Q: What are the two sequences?

A: The target is a DUF4905 domain-containing protein from Sphingobacterium, or possibly one domain of it: MANQIISKAFNALFTYPIWRIEVDATHRLIAIETRNPDDTFPYFNVITFEGDQVLRDFRGISKEWVLAGIQCQKLVLKKISSHSPSDAGIQVVDCYDPTQQETWFNYIFLGMADQRIILRPKMIEDGLQQFLNLNTMTMEAKNDRSVKPFDSSIVYPVIYNGKIPQFLADFTMDDEVWINVLNDYFIWAFYEKTNNNHFQIRIVRSTKDELLESAVVVSQLSLKFFSIYFMVGKQIFLLTDNKREFVSYLV

The starting binder is a nanobody, numbered sequentially along its chain: QVQLQESGGGLVQAGGSLRLSCAASGRTFSIKIMGWFRQAPGKEREFVAAILLSGGRTNYADSVKGRFTISRDNAKNTVYLQMNSLKPEDTAVYYCAANDYALLGIGFYYWGQGTQVTVSS

Co-folded model of the target and the binder:
């Protein structure tokens, strides 16, 4: 039996279609915003990299609240509005005990830094930025230069524009071929047409010169996604046709 | 936080061409994807085309592939939809949409007011 590395890690089904995904690679948690298609109301979920459910269908404050990030085992939500450029609102929820939460209606989310939220008060011009420390849940002046930028560790594959290697020549690729590089090998991804209206996603592991393994990881698609997958470490993550299933493979 | 303004809609004969524009303002540095949706009377809003502002990758609905081209001008924070070989079925209100999240999601958070395109037979 050949060494088979490409293997399913999980298949998770959510109540509503997925709208946004954020990753805490350090704690191996994934935050997933879903929305009820009838009224677009948001529900937030957290799972492990093994697919275990940590938080299910945490109800957003209103339709204007969106997933901003996940760090330090805290779910970070922010308010947005198409009607006001200065809309304010930040909510931080403990992933494992959602009764441990705080909400600030007078702060504007500006971004994430390592273990911190970057924010400013709504009523003060952009020059007064602060940190919220996600470990202590306390406000800090934004003057500590040792604070690093946030790194989600998400890697997106890129479209391969070179000459298709001979070891891929026998596959019936539909449109673009996607590539990632992992240590000693390459991960190729592409759609294959299975009938007039359906596609499947194939993943291929290879060396520079040689095919090592291939597997179909998603099938019976009637649509193609903007990116074929995303990767954290050696794990890839994909959506399916109904956009409620979140599938993961070790590669 | 982001405002979108469409322009370029109008009346055109079947087989004709039209170019829509969508200008973004506000916190435009955060925008990663812009795109177009359309809604005909009595029908659900449907995806038309989208473009990643970084790198310029595009995606099209099957019904418009080969006829419509989405493009961008990052200096002006503007995307364009060139619509060629127009059909009466293309008649709809066209909405510009934008997102500050680039990949793998399905939702668009920011929307314009829409611009009417009418294709006469």
């Amino acid at each position: 039996m050949a060494n088979q590395i490409i293997s399913k890690a999980f298949n998770a089904l959510f109540t509503y279609p997925i709208w946004r995904i954020e990753v805490d690679a350090t704690h191996r948690l994934i935050a997933i915003e879903t929305r009820n298609p009838d009224d677009t109301f948001p529900y937030f979920n957290v799972i492990t990299f093994e697919g275990d459910q940590v938080l299910r269908d945490f109800r957003g404050i209103s339709k204007e609240w969106v997933l901003a990030g996940i760090q330090c085992q805290k779910l970070v939500l922010k308010k947005i509005s198409s009607h006001s450029p200065s809309d304010a609102g930040i909510q931080v929820v403990d992933c494992y005990d959602p009764t441990q939460q705080e909400t600030w209606f007078n702060y504007i989310f500006l971004g994430m830094a390592d273990q911190r939220i970057i924010l400013r008060p709504k009523m003060i011009e952009d020059g007064l930025q602060q940190f919220l420390n996600l470990n202590t849940m306390t406000m800090e002046a934004k003057n500590d230069r040792s604070v690093k930028p946030f790194d989600s560790s998400i890697v997106y594959p890129v479209i391969y524009n070179g000459k298709i290697p001979q070891f891929l020549a026998d596959f019936t690729m539909d449109d673009e071929v996607w590539i990632n590089v992992l240590n000693d090998y390459f991960i190729w991804a592409f759609y294959e047409k299975t009938n007039n209206n359906h596609f499947q996603i194939r993943i291929v592991r290879s060396t520079k010169d040689e095919l090592l393994e291939s597997a179909v990881v998603v099938s019976q698609l009637s649509l193609k996604f903007f990116s074929i997958y995303f990767m954290v470490g050696k794990q890839i993550f994909l959506l399916t046709d109904n956009k409620r299933e979140f599938v993961s493979y070790l590669v | 936080q982001v405002q979108l303004q469409e322009s370029g809609g109008g009346l055109v004969q079947a087989g004709g061409s039209l170019r829509l524009s969508c200008a973004a303002s506000g916190r435009t540095f955060s925008i990663k994807i812009m795109g177009w949706f359309r809604q005909a009377p009595g029908k659900e809003r449907e995806f038309v085309a989208a473009i990643l502002l970084s790198g310029g990758r595009t995606n099209y609905a099957d019904s418009v592939k080969g006829r419509f081209t989405i493009s961008r001008d990052n200096a002006k924070n503007t995307v364009y939809l060139q619509m060629n070989s127009l059909k009466p079925e293309d008649t709809a209100v066209y909405y510009c949409a934008a997102n500050d999240y680039a990949l793998l999601g399905i939702g668009f958070y920011y929307w314009g007011q829409g611009t009417q395109v009418t294709v006469s037979s």

Q: Where does it sit?

A: The binder's CDR3 lies across target W19, R20, I21 and their neighbors, while CDR1 and CDR2 gather around target F226. All structures and outcomes here come from a computational model, so they are plausible but have not been checked by measurement.

Q: What's the predicted binding outcome of Y101→V in the binder's CDR3?

A: A large reduction. Y101 rests against target R20 and I21 and hydrogen-bonds to the I21 backbone. With valine, the model finds no reliable placement for the binder, probably because such a short, nonpolar side chain cannot cover the same surface.

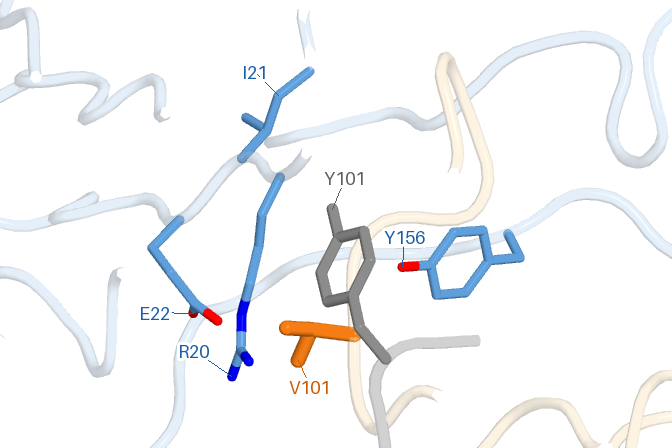
Binder Y101→V beside target R20, I21, E22 and Y156, with the old side chain gray, the new one orange and target residues blue. Each close-up shows one of several predicted models, with close polar atoms joined by dashes; the text counts only contacts that most of the models share.

Q: How does Y109→S, also in CDR3, stack up against the incumbent, the best design so far?

A: Far behind in predicted binding. Y109 lies against target W19, R20, E33, V66 and I80, with hydrogen bonds to R20 and E33. Serine keeps a hydroxyl but presumably lacks the reach, and the binding position becomes uncertain.

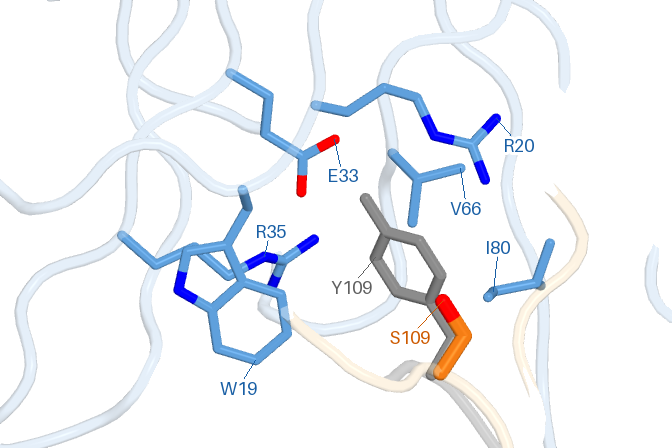
Y109→S overlaid on the incumbent's pose, among target W19, R20, E33, V66 and I80.

Q: Is predicted binding lower or higher after Y101→L with I106→S?

A: Much lower, with no dependable pose. Leucine removes the ring beside target R20 and I21, while serine removes the CDR3 hydrocarbon that touches target I18, W19 and K243. Either replacement could be responsible.

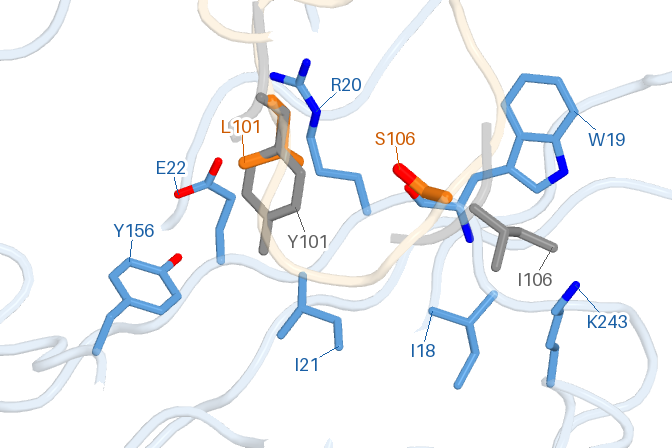
Y101→L and I106→S overlaid on the incumbent's pose, near target I18, W19, R20, I21 and K243.

Q: What's the expected outcome of I33→V in CDR1 with D100→S in CDR3?

A: A steep drop in modelled binding. I33 touches target F226, and D100 forms a salt bridge with target R20. This design trims the first and removes the charge of the second. It has no settled pose, and the two effects cannot be separated.

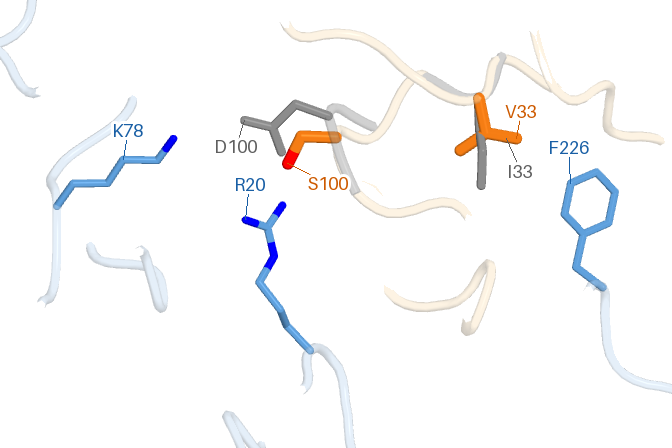
I33→V and D100→S overlaid on the incumbent's pose, with target R20, K78 and F226.

Q: How does Y101→W with L103→T compare with the incumbent?

A: It is predicted to fall far behind. Tryptophan is aromatic but bulkier than the tyrosine beside target R20 and I21, and threonine shortens the CDR3 side chain touching target Y156. The model cannot place this binder reliably, so the new contacts are unknown.

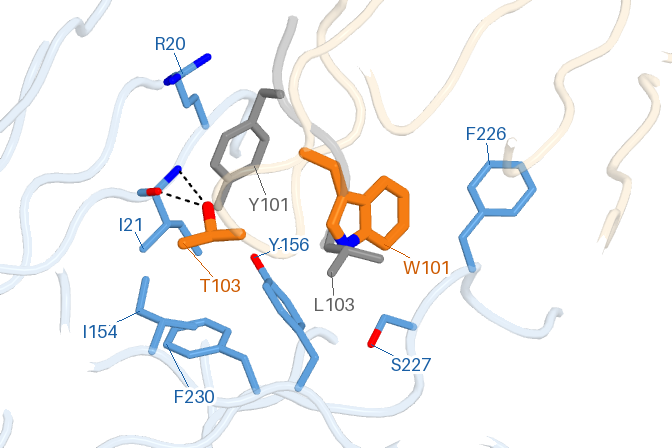
Y101→W and L103→T near target R20, I21, Y156 and F230.

Q: Is modelled binding lower or higher after D100→L alone?

A: Much lower. Leucine is close to aspartate in size but cannot pair with target R20, and the pose is no longer dependable. That suggests the salt bridge helps hold CDR3 in place.

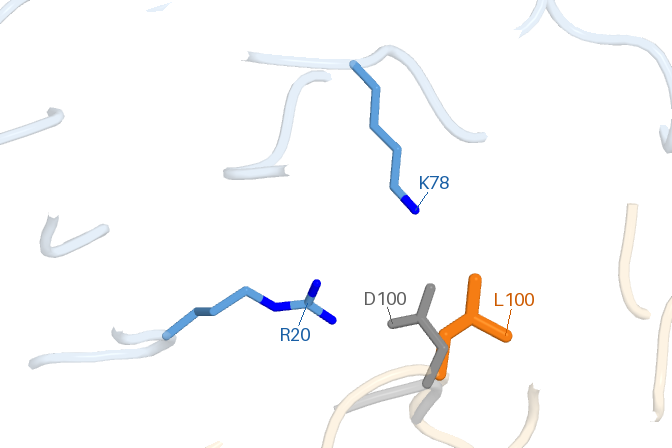
D100→L overlaid on the incumbent's pose, beside target R20 and K78.

Q: What's the predicted outcome of D100→V with Y101→W?

A: A large reduction, again without a clear pose. Both original residues engage target R20. Losing the charge might be enough, so this design says little about tryptophan itself.

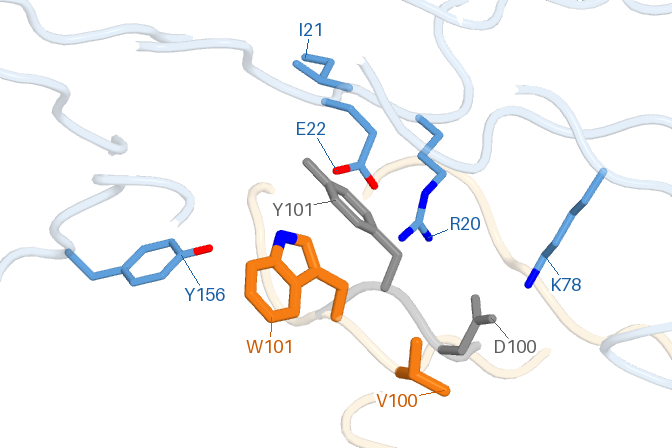
D100→V and Y101→W near target R20, I21, K78 and Y156.

Q: How does L52→I with R57→Y, both in CDR2, stack up?

A: Roughly level in predicted binding, so the incumbent stays. I52 loses leucine's steady contact with target F226. Y57 keeps arginine's contacts with target I159 and W178 and also reaches F226. Elsewhere, binder L103 gains contact with target I21, and binder L104 with target Y229. The gains and loss may offset each other.

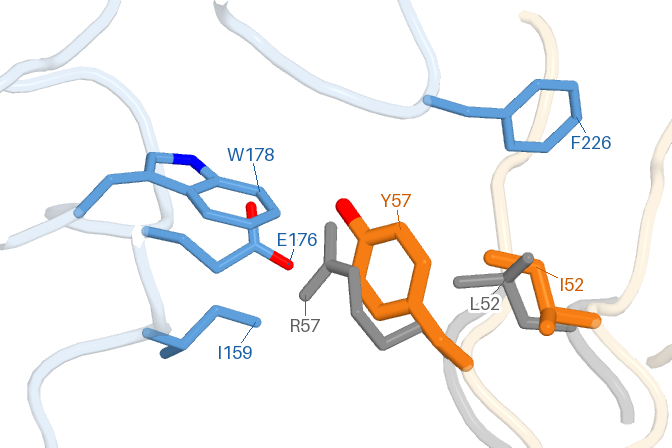
L52→I and R57→Y near target I159, E176, W178 and F226.

Q: Is expected binding lower or higher after A50→S in CDR2 with Y109→S?

A: Much lower, and the placement is uncertain. Serine adds polarity where A50 touches target F226. But Y109→S already causes a large predicted loss alone, so A50→S cannot be judged here.

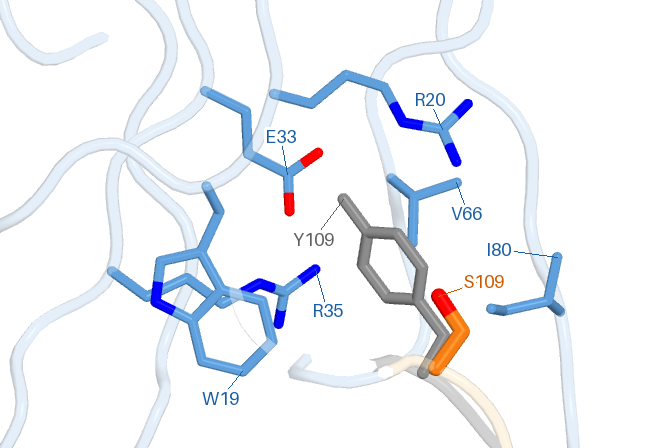
Y109→S overlaid on the incumbent's pose, near target W19, R20, E33 and I80.

Q: What's the computed outcome of R27→Y in CDR1 with Y109→E?

A: A sharp reduction in predicted binding, with no trustworthy pose. Binder R27 only grazes target F109 and L110. Glutamate at binder position 109 is the likelier problem, since it removes the ring and would bring negative charge near target E33, though neither replacement is isolated.

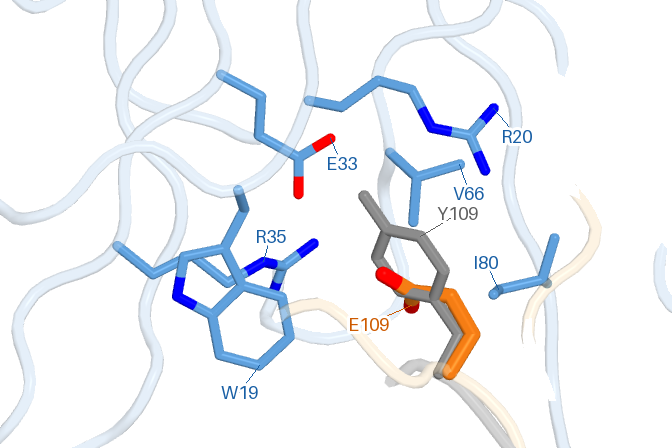
Y109→E overlaid on the incumbent's pose, near target R20, E33, R35 and V66.

Q: How does Y109→V fare against the incumbent?

A: Far behind, by prediction, and again without a settled pose. Valine offers neither tyrosine's broad face nor its hydrogen bonds to target R20 and E33. Taken with serine, it suggests that a small side chain falls short here, whether polar or hydrophobic.

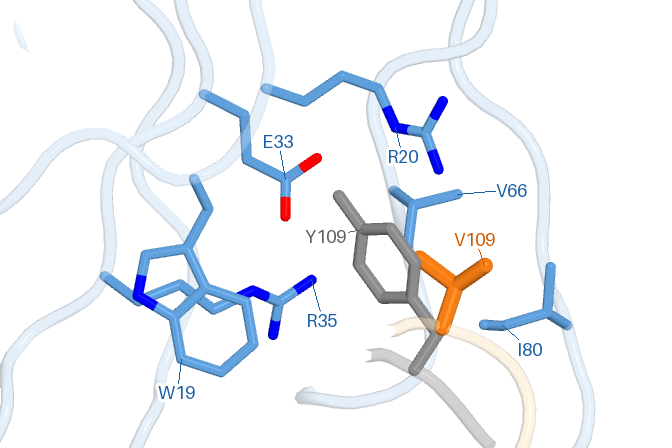
Y109→V among target W19, R20, E33, V66 and I80.

Q: Is predicted binding lower or higher after L53→I in CDR2 with I106→V?

A: Higher, and this design becomes the incumbent. Position 53 has no steady target contact before or after. V106 still touches target K243 but gives up packing against I18 and W19. Binder Q1 gains contact with target P85, while binder Y109 stops packing against R20. These contacts don't explain the gain, and neither replacement can claim it alone.

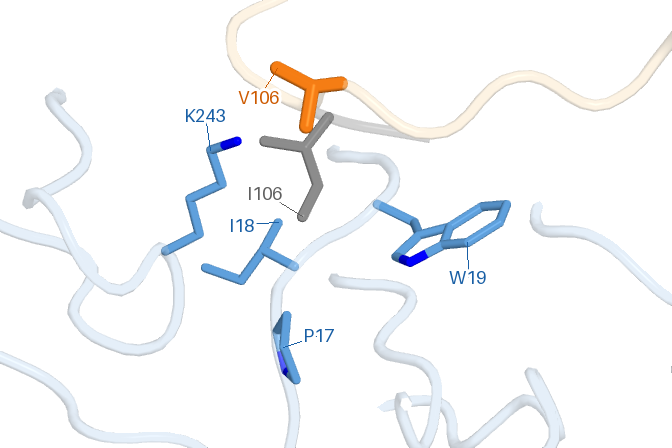
I106→V near target P17, I18, W19 and K243.

Q: What's the predicted outcome of Y109→R with Y110→F in CDR3?

A: A large reduction, with no reliable placement. Arginine could in principle pair with target E33, but it lacks the ring that lies against W19, V66 and I80, and it may repel R20. Phenylalanine removes the hydroxyl from binder Y110, which touches I80. The earlier designs point toward position 109, without proving it.

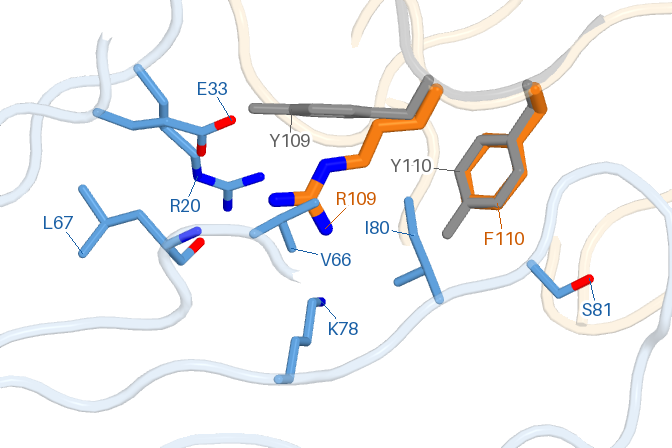
Y109→R and Y110→F overlaid on the incumbent's pose, near target R20, E33, V66 and I80.

Q: How does L103→G stack up against the incumbent?

A: Far ahead in predicted binding, so it is carried forward. L103 by now packs against target I21, Y156 and F230, whereas glycine only brushes Y156 and S227. Binder Y101 also stops packing against I21. In exchange, the backbone of binder A102 hydrogen-bonds to target S227, and binder Q1 touches target S81 and bonds through its backbone to D87. Glycine's small size and flexibility may let the loop settle more favorably.

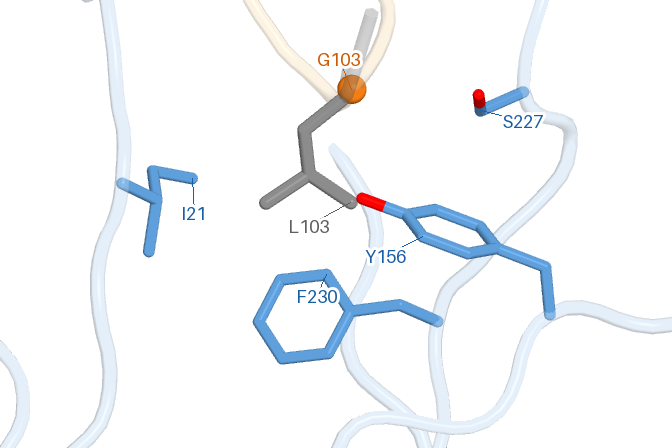
L103→G near target I21, Y156, S227 and F230.

Q: Is modelled binding lower or higher after R57→I with D100→Y?

A: Lower, so the incumbent stays. I57 still touches target F226 but loses arginine's hydrogen bond to that residue's backbone and its contacts with I159 and W178. Y100 trades the R20 salt bridge for packing against target P85. Binder V2 gains a backbone hydrogen bond with target H83, but binder Q1 loses S81 and D87, and binder R27 loses a salt bridge with D87. The lost polar pairings plausibly outweigh the gains, though the two replacements cannot be told apart.

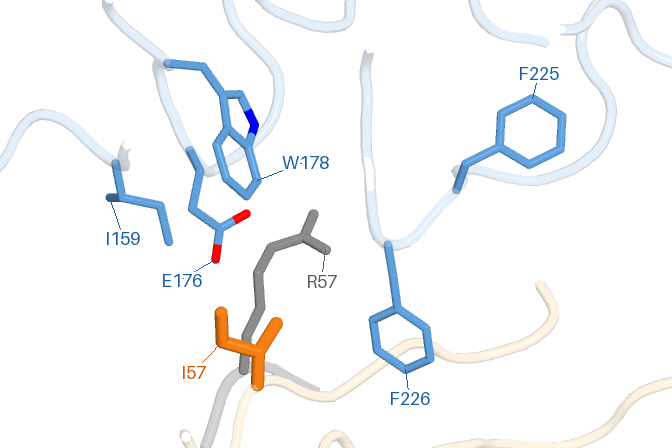
R57→I near target I159, E176, W178 and F226.

Q: What's the expected binding outcome of A102→S with F108→Y, both in CDR3?

A: An improvement, and both are kept. Each adds a hydroxyl without changing its own contacts: S102 retains the backbone hydrogen bond to target S227, and Y108 still only skims target W19. Binder Y109 regains its packing and hydrogen bond with target R20. That may account for the gain, but which replacement brings it about is unclear.

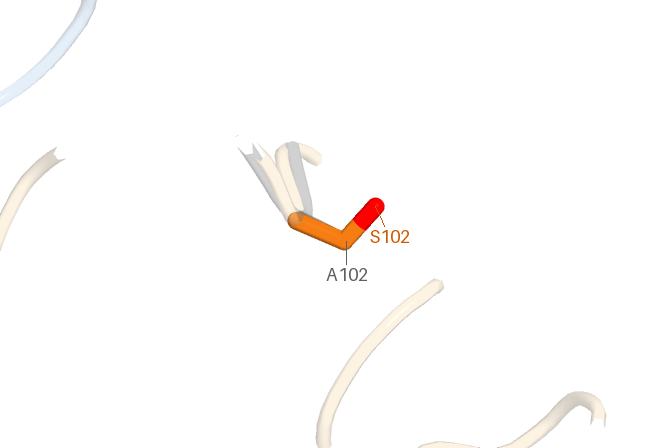
A102→S in the binder, with no target residue close enough to be drawn.

Q: Which design is best overall?

A: That one, carrying L53→I, A102→S, L103→G, I106→V and F108→Y. It has a confidently modelled interface and is predicted to bind far better than the start: QVQLQESGGGLVQAGGSLRLSCAASGRTFSIKIMGWFRQAPGKEREFVAAILISGGRTNYADSVKGRFTISRDNAKNTVYLQMNSLKPEDTAVYYCAANDYSGLGVGYYYWGQGTQVTVSS

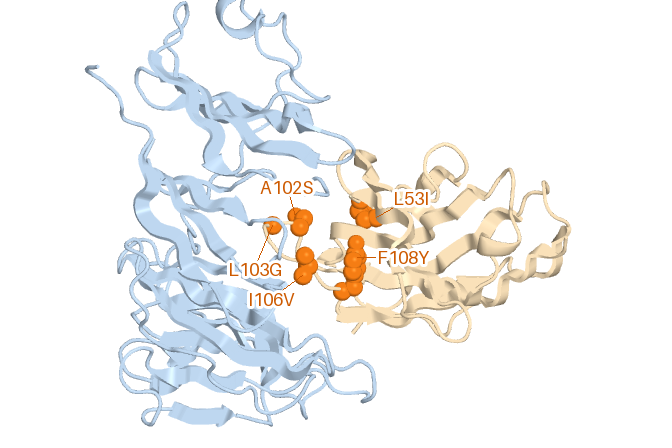
The whole final complex, with the target pale blue, the binder pale orange and side chains that differ from the start as orange spheres.

Q: What does this target want from a binder?

A: The predictions favor a CDR3 anchored around target R20: aspartate at binder 100 for the salt bridge, tyrosine at 101 beside R20 and the I21 backbone, and tyrosine at 109 combining broad packing with hydrogen bonds to R20 and E33. Every design that replaces one of these is predicted to bind worse, and each position has a single replacement to support that.

Between them, the model prefers glycine to leucine at binder 103, with the backbone of 102 meeting target S227. Binder L104, never varied, lies against a largely hydrophobic patch including target I21, F230, L238 and L239. Valine at 106 and the hydroxyls at 102 and 108 are supported only in paired replacements.

Target F226 forms another center, surrounded by binder I33, A50, L52, R57 and N59, where the predictions tolerate isoleucine at 52 together with tyrosine at 57. At the edge, binder Q1 and R27 engage target D87. The predictions argue most against shrinking the tyrosines at 101 and 109, removing the charge at 100, or assuming that a bigger hydrophobic side chain always helps.